Target, a DUF2087 domain-containing protein from Eubacteriales (possibly one domain of a longer chain): MDLKMELKNYLDNMGRLKIYPSKKKYKLLALMFLATKFEKGVIYTEKEVNEIIDNVHTFNDRCLIRRELFNNRFLGRTNDCSKYWLEETQPILRDFKIG

Starting binder, a 126-residue nanobody: EVQLLESGGGLVQAGDSLRLSCAASGRISDNELFGWFRQAPGKEREFVAAILWSGNFTYYADSVKGRFTISRDNAKNTVYLQMNSLKPEDTAIYYCAARDIAHPYRVDDPNLYEYWGQGTQVTVSS

Folding the sequences together gives this model.
Amino acid sequence: MDLKMELKNYLDNMGRLKIYPSKKKYKLLALMFLATKFEKGVIYTEKEVNEIIDNVHTFNDRCLIRRELFNNRFLGRTNDCSKYWLEETQPILRDFKIG
Amino acid sequence: EVQLLESGGGLVQAGDSLRLSCAASGRISDNELFGWFRQAPGKEREFVAAILWSGNFTYYADSVKGRFTISRDNAKNTVYLQMNSLKPEDTAIYYCAARDIAHPYRVDDPNLYEYWGQGTQVTVSS
Repeated sequence: MDLKMELKNYLDNMGRLKIYPSKKKYKLLALMFLATKFEKGVIYTEKEVNEIIDNVHTFNDRCLIRRELFNNRFLGRTNDCSKYWLEETQPILRDFKIG
Repeated sequence: EVQLLESGGGLVQAGDSLRLSCAASGRISDNELFGWFRQAPGKEREFVAAILWSGNFTYYADSVKGRFTISRDNAKNTVYLQMNSLKPEDTAIYYCAARDIAHPYRVDDPNLYEYWGQGTQVTVSS
């Protein structure tokens, strides 16, 4: 699956997310694309997660994106939100029963 | 200021299971990362698995994924490596390592770990 092609109407010329999609399918595809900006086997601070997110979207809402990545199980975190990581098993569209 | 002592190594047959323990003494930070590494004769020390002391983070080398499980018991200040379906290729000295994380951290790089145990020998015969 070519995430950039599926998201072409949601990305700017630099490949950054210019709007957070409202439809569930495209919302999940956007999160899948954003998750590719993180590396497995790396532990990040919240500040570092925010810096990565800031560099890949244009609508100035890092808190929304970070929360959506965590809630949809792309990222894990400690209870105090001091550390984040890319979950080993990444969600796919099938996991969300999109029709 | 963390001291690490591995135990549980030994001689086993291919296909057997073995459980290694890493007892930590001293104060363990909630930000502490523990890793298991191994070194076979004539080879470089290689990453096996890592676990964060607080939270649900674990990470495995591809060569052991599905066979080995890293876990922790915070009450006993101990990290475990459950090794199932052992192969002769798993023969090595196994080391426990730790580091308090302050920055983005590549968990499979042995040079970034601050504290090391003395190692425990695991030998798997065919």

The site is mostly loop, centered on target residues E39 to T45, with helical E48 and strand residue W85 nearby. Numbering runs sequentially along each chain and follows no antibody scheme. All structures and binding changes here come from a model's assessment of predicted interfaces, and none is measured.

In the starting design, CDR2 residues L52 and F57 rest on the target's I43 and W85, and Y59 lies against its K40 and G41. In CDR3, I101 contacts target I43 and P104 contacts target E48, while the backbones of Y105 and V107 hydrogen-bond to those of target I43 and G41. Salt bridges join binder R106 to target E39 and framework K65 to target E88. Every mutation is in the binder, and each mutant is built on and compared with the baseline, the best design up to that point.

The mutant combining L52F, F57L, H103F and P104S is expected to be a weaker binder, and the model cannot place it reliably on the target. The mutations reshape the CDR2 pair that covers target I43 and W85, swap a marginal CDR3 histidine for phenylalanine, and remove the proline beside target E48. Any of these could be responsible. The starting design remains the baseline.

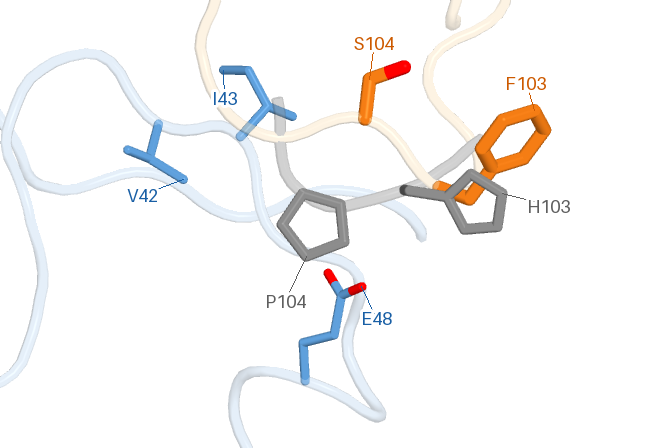
P104S and H103F near target V42, I43 and E48, with old side chains in gray, new ones in orange and target residues in blue. In every panel, a dashed line is a polar contact in that particular model; a bond that most other predictions lack is treated as absent in the text.

Y105V leaves predicted binding about where it was, so it is not kept. Tyrosine and valine make the same main-chain hydrogen bond to target I43. This CDR3 position appears to engage the target through its backbone, with no need for an aromatic ring.

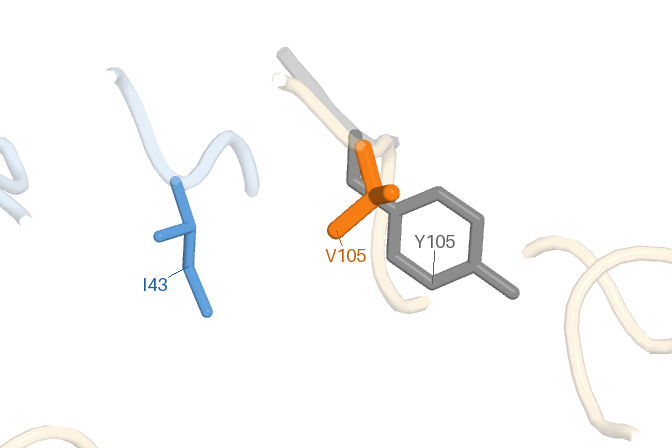
Y105V beside target I43.

With N31D, in CDR1, the nanobody is expected to be a weaker binder. The asparagine only grazes target S82 and K83. An aspartate could in principle pair with that lysine, but the mutant has no dependable predicted pose, so contacts cannot explain the loss. The baseline stands.

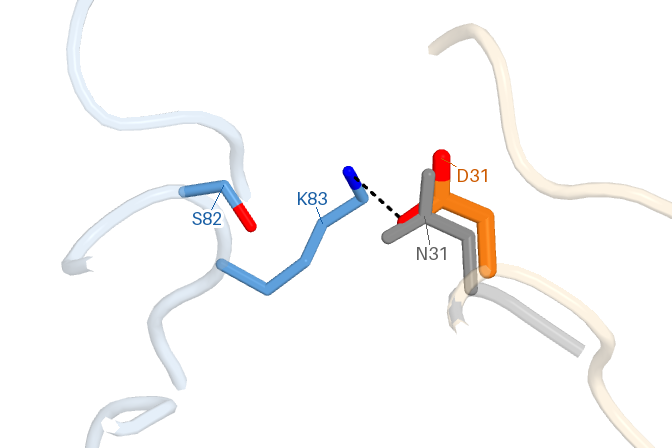
N31D near target S82 and K83.

Y105S is expected to make a stronger binder and becomes the baseline. Serine keeps the backbone hydrogen bond to target I43, just as tyrosine and valine do. That unchanged contact does not explain why serine comes out ahead.

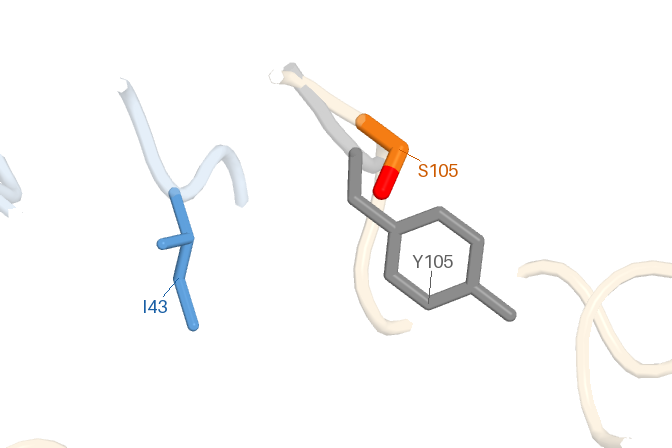
Y105S beside target I43.

Next is I101Y, which is expected to bind more weakly and is dropped. Like isoleucine, tyrosine sits against target I43 and K83, and it adds a hydrogen bond to the I43 backbone. Binder L52 and R106 also gain packing on target I43 and E39, respectively. However, binder S105 loses its main-chain bond to I43. The larger ring may disturb the way CDR3 lines up with the target loop, at a cost the new contacts do not repay.

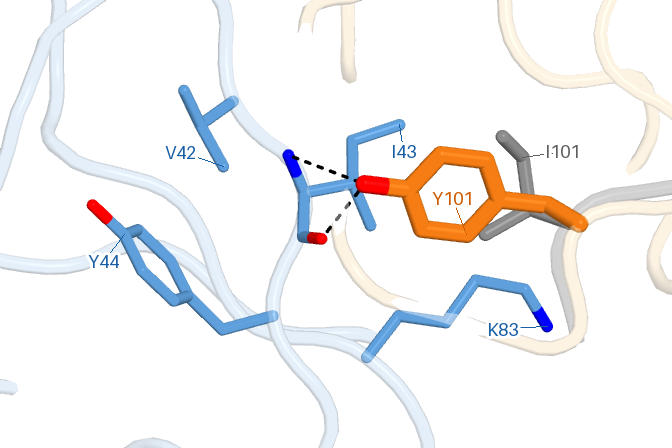
I101Y among target V42, I43, Y44 and K83.

P104K gives what is expected to be a much stronger binder. In the baseline, this CDR3 proline lies against target Y44, T45 and E48. Lysine gives up T45, reaches V42, keeps Y44 and E48, and hydrogen-bonds to E48 through its own backbone. Proline has no amide hydrogen to donate, so freeing that group is a plausible source of the gain, along with packing by the long side chain. A positive charge may also suit the nearby glutamate, although no salt bridge is modelled. This mutant is the new baseline.

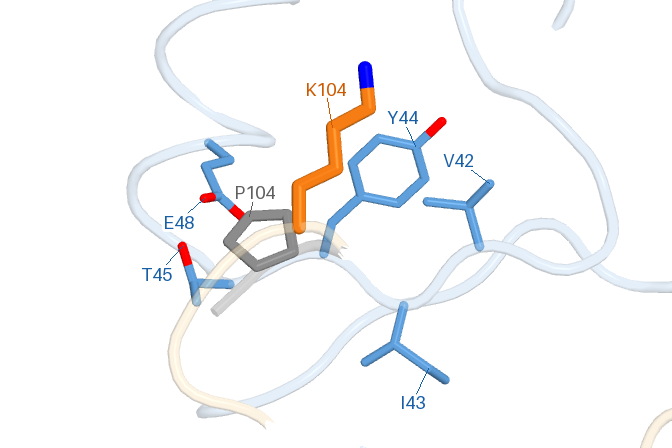
P104K with target V42, I43, Y44, T45 and E48.

L52V makes no real difference to predicted binding. Valine meets target W85 as leucine does, and binder S54 picks up a main-chain hydrogen bond to target N79. Either aliphatic side chain seems adequate against the tryptophan, and the baseline keeps leucine.

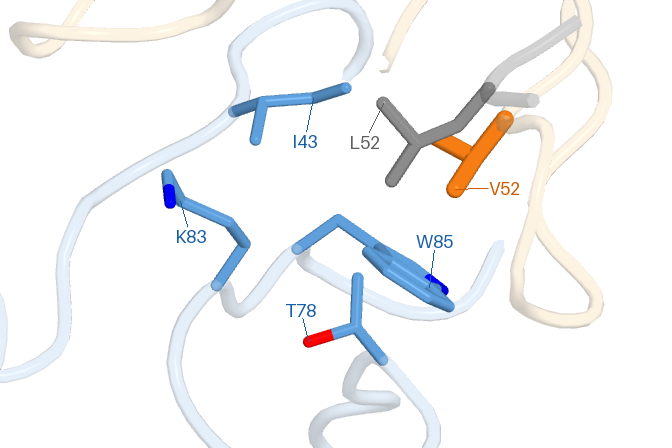
L52V near target I43, T78, K83 and W85.

The S54I mutant is expected to bind about as well as the baseline and is not adopted. Serine and isoleucine both just brush target T78, so the extra hydrophobic bulk at this edge of CDR2 probably has little to bury against. Binder N31 gains contact with target K83, with no evident benefit.

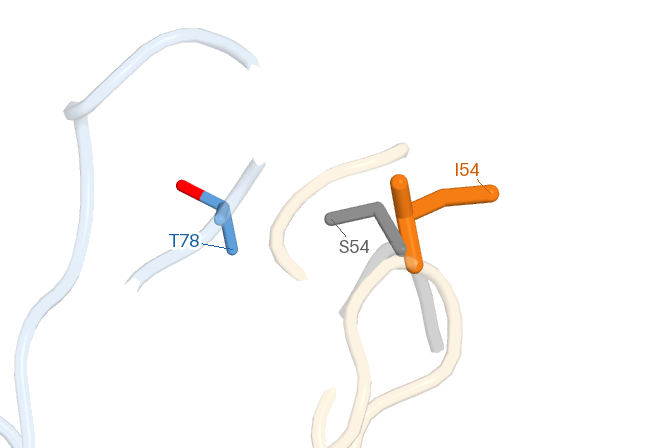
S54I near target T78.

Together, S54T, A102T, S105V and P110E are expected to yield a stronger binder, and all four enter the baseline. Positions 54 and 102 still only skim target T78 and T45, respectively. Position 105 keeps its backbone bond to target I43, and position 110 has no lasting contact with the target before or after. Binder R106 even loses its hydrogen bond to the target K40 backbone and its packing on G41. These contacts do not account for the gain, and no single mutation can be credited.

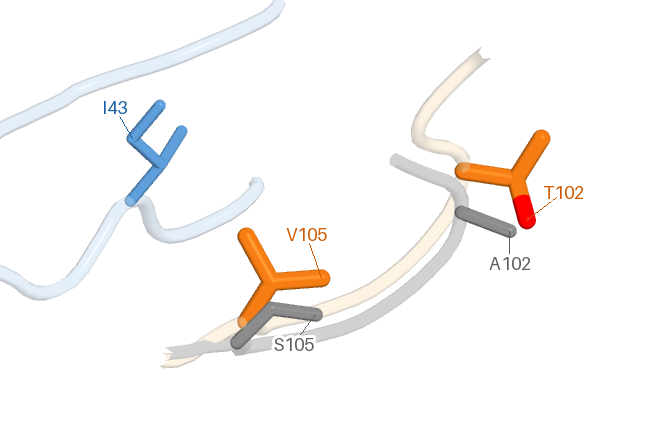
S105V and A102T, with target I43.

N31D, tried on this newer baseline, is expected to bind about equally well and is not kept. The aspartate now forms a salt bridge with target K83, where asparagine hardly makes contact, while binder K104 stops packing against target E48. The changes may offset each other, or an ion pair at the rim may be worth little. The earlier predicted loss from N31D evidently depends on the rest of the design.

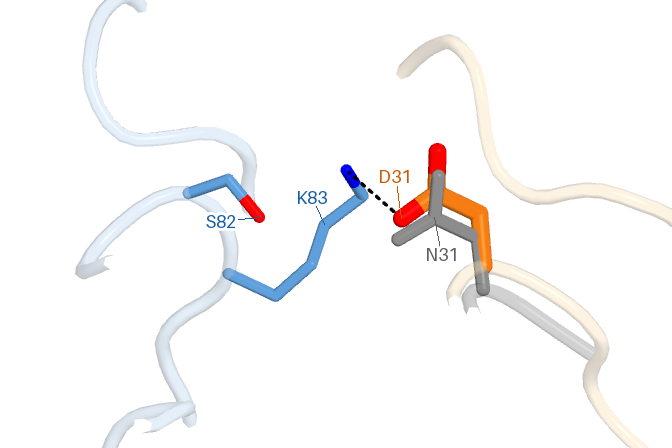
N31D in the newer baseline, near target S82 and K83.

For I101V, the prediction is essentially unchanged binding. Valine preserves the packing on target I43 and K83 and adds a hydrogen bond from its backbone to K83, though binder K104 again loses its packing on target E48. A slightly smaller branched hydrophobe seems to serve here, but isoleucine stays.

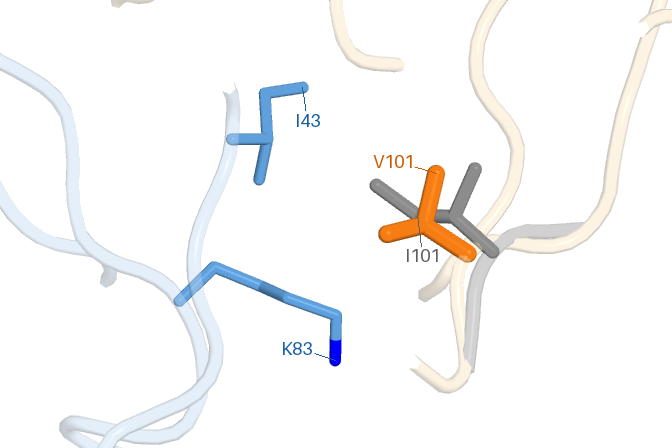
I101V with target I43 and K83.

H103R is expected to be neither a stronger nor a weaker binder, and the baseline is unchanged. Both side chains make only glancing contact with target I43, T45 and E48. Arginine forms no salt bridge with the glutamate, which suggests that a nearby opposite charge is not enough by itself.

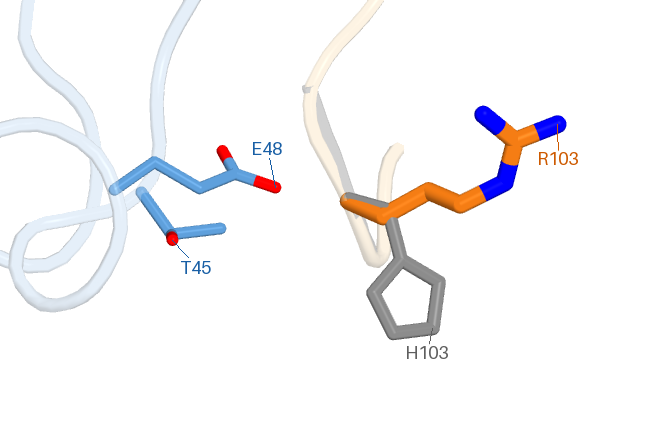
H103R near target T45 and E48.

I101E is expected to produce a much weaker binder and is discarded. Glutamate loses the packing on target I43 and K83, leaving a hydrogen bond from its backbone to K83. Valine makes that bond too but retains the packing, so the likely problem is a charged group in a spot that needs nonpolar contact.

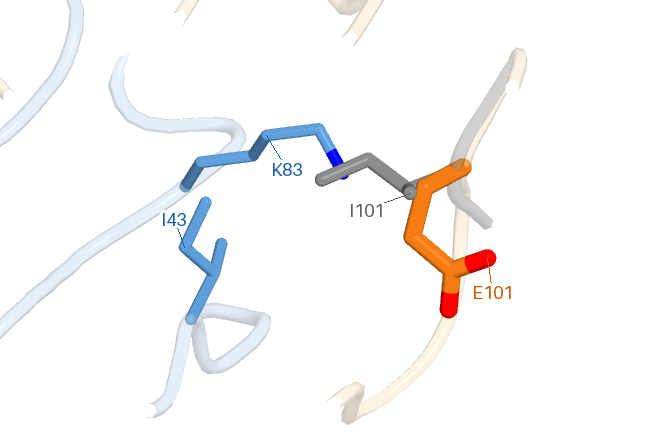
I101E with target I43 and K83.

Predicted binding holds steady with N31S, which is not carried forward. Asparagine lightly touches target S82 and K83, and serine lightly touches only K83. On this baseline, the position seems to contribute little.

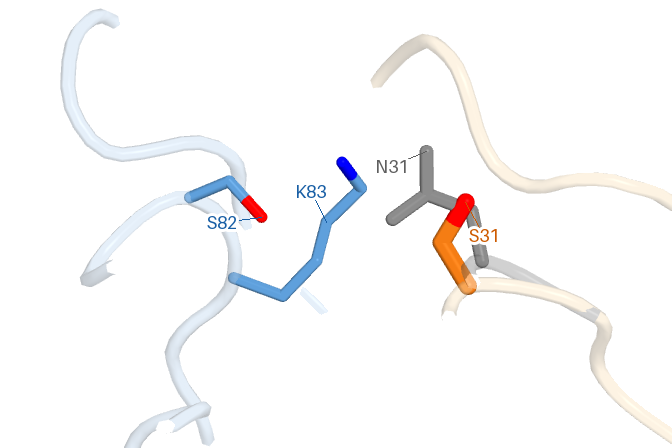
N31S near target S82 and K83.

The mutant carrying L33N, G55Q, F57N and Y59R is expected to be a far weaker binder, with no trustworthy pose on the target. It removes the aromatic side chains that cover target I43 and W85 (binder F57) and target K40 and G41 (binder Y59). It also puts amides at CDR1 position 33 and CDR2 position 55, which had only slight contact. Losing the aromatic packing is a reasonable suspect, but the mutations are not tested separately. None is kept.

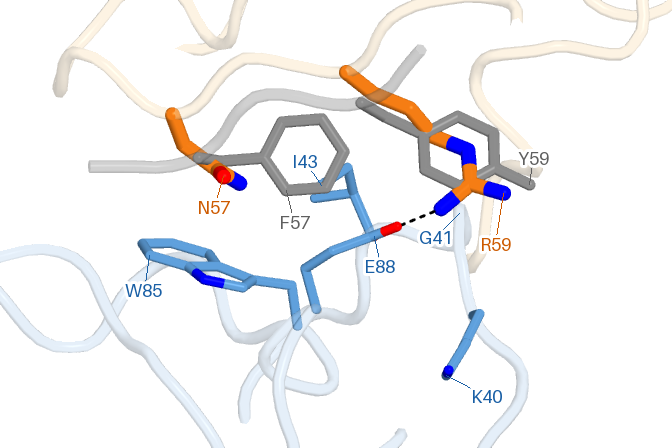
Y59R and F57N with target K40, G41, I43, W85 and E88.

With I101D, the design is expected to be a much weaker binder, so the baseline stays. Aspartate loses isoleucine's packing on target I43 and scarcely reaches K83. As with glutamate, no salt bridge forms, which supports the idea that this part of the target favors hydrophobic contact despite its lysine.

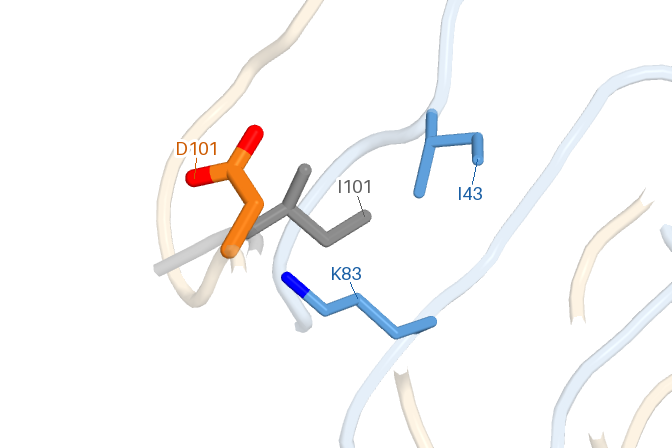
I101D with target I43 and K83.

The best design overall differs from the start by S54T, A102T, P104K, Y105V and P110E. It is expected to be a much stronger binder than the starting nanobody, and its interface is predicted with confidence.

Final sequence: EVQLLESGGGLVQAGDSLRLSCAASGRISDNELFGWFRQAPGKEREFVAAILWTGNFTYYADSVKGRFTISRDNAKNTVYLQMNSLKPEDTAIYYCAARDITHKVRVDDENLYEYWGQGTQVTVSS

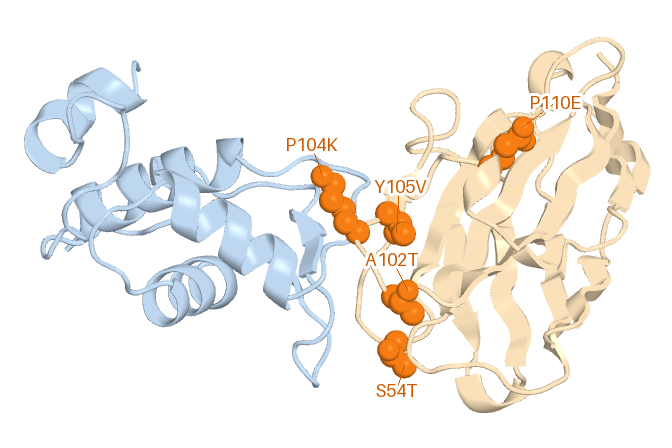
The whole final complex, with the target in pale blue, the binder in pale orange and the side chains that differ from the start as orange spheres.

For this target, the predictions favor a binder that covers I43 with nonpolar side chains and pairs its backbone with the surrounding loop. Binder L52, F57, I101 and V107 all lie against target I43, while binder positions 105 and 107 make main-chain bonds to target I43 and G41. Position 101 does best with isoleucine or valine, and position 52 accepts leucine or valine. Serine or valine works at 105. At 104, lysine is strongly preferred to proline, probably because it can both pack along target V42, Y44 and E48 and offer E48 a backbone hydrogen bond.

The favored design also retains binder F57 on target W85, binder Y59 on target K40 and G41, and the salt bridges from binder R106 and K65 to target E39 and E88, though none of these is tested alone. The predictions argue against acidic residues or tyrosine at binder position 101, and against the combined mutations that replace F57 and its neighbors. Single mutations at the peripheral binder positions 31, 54 and 103 bring no predicted gain, even when one adds a salt bridge.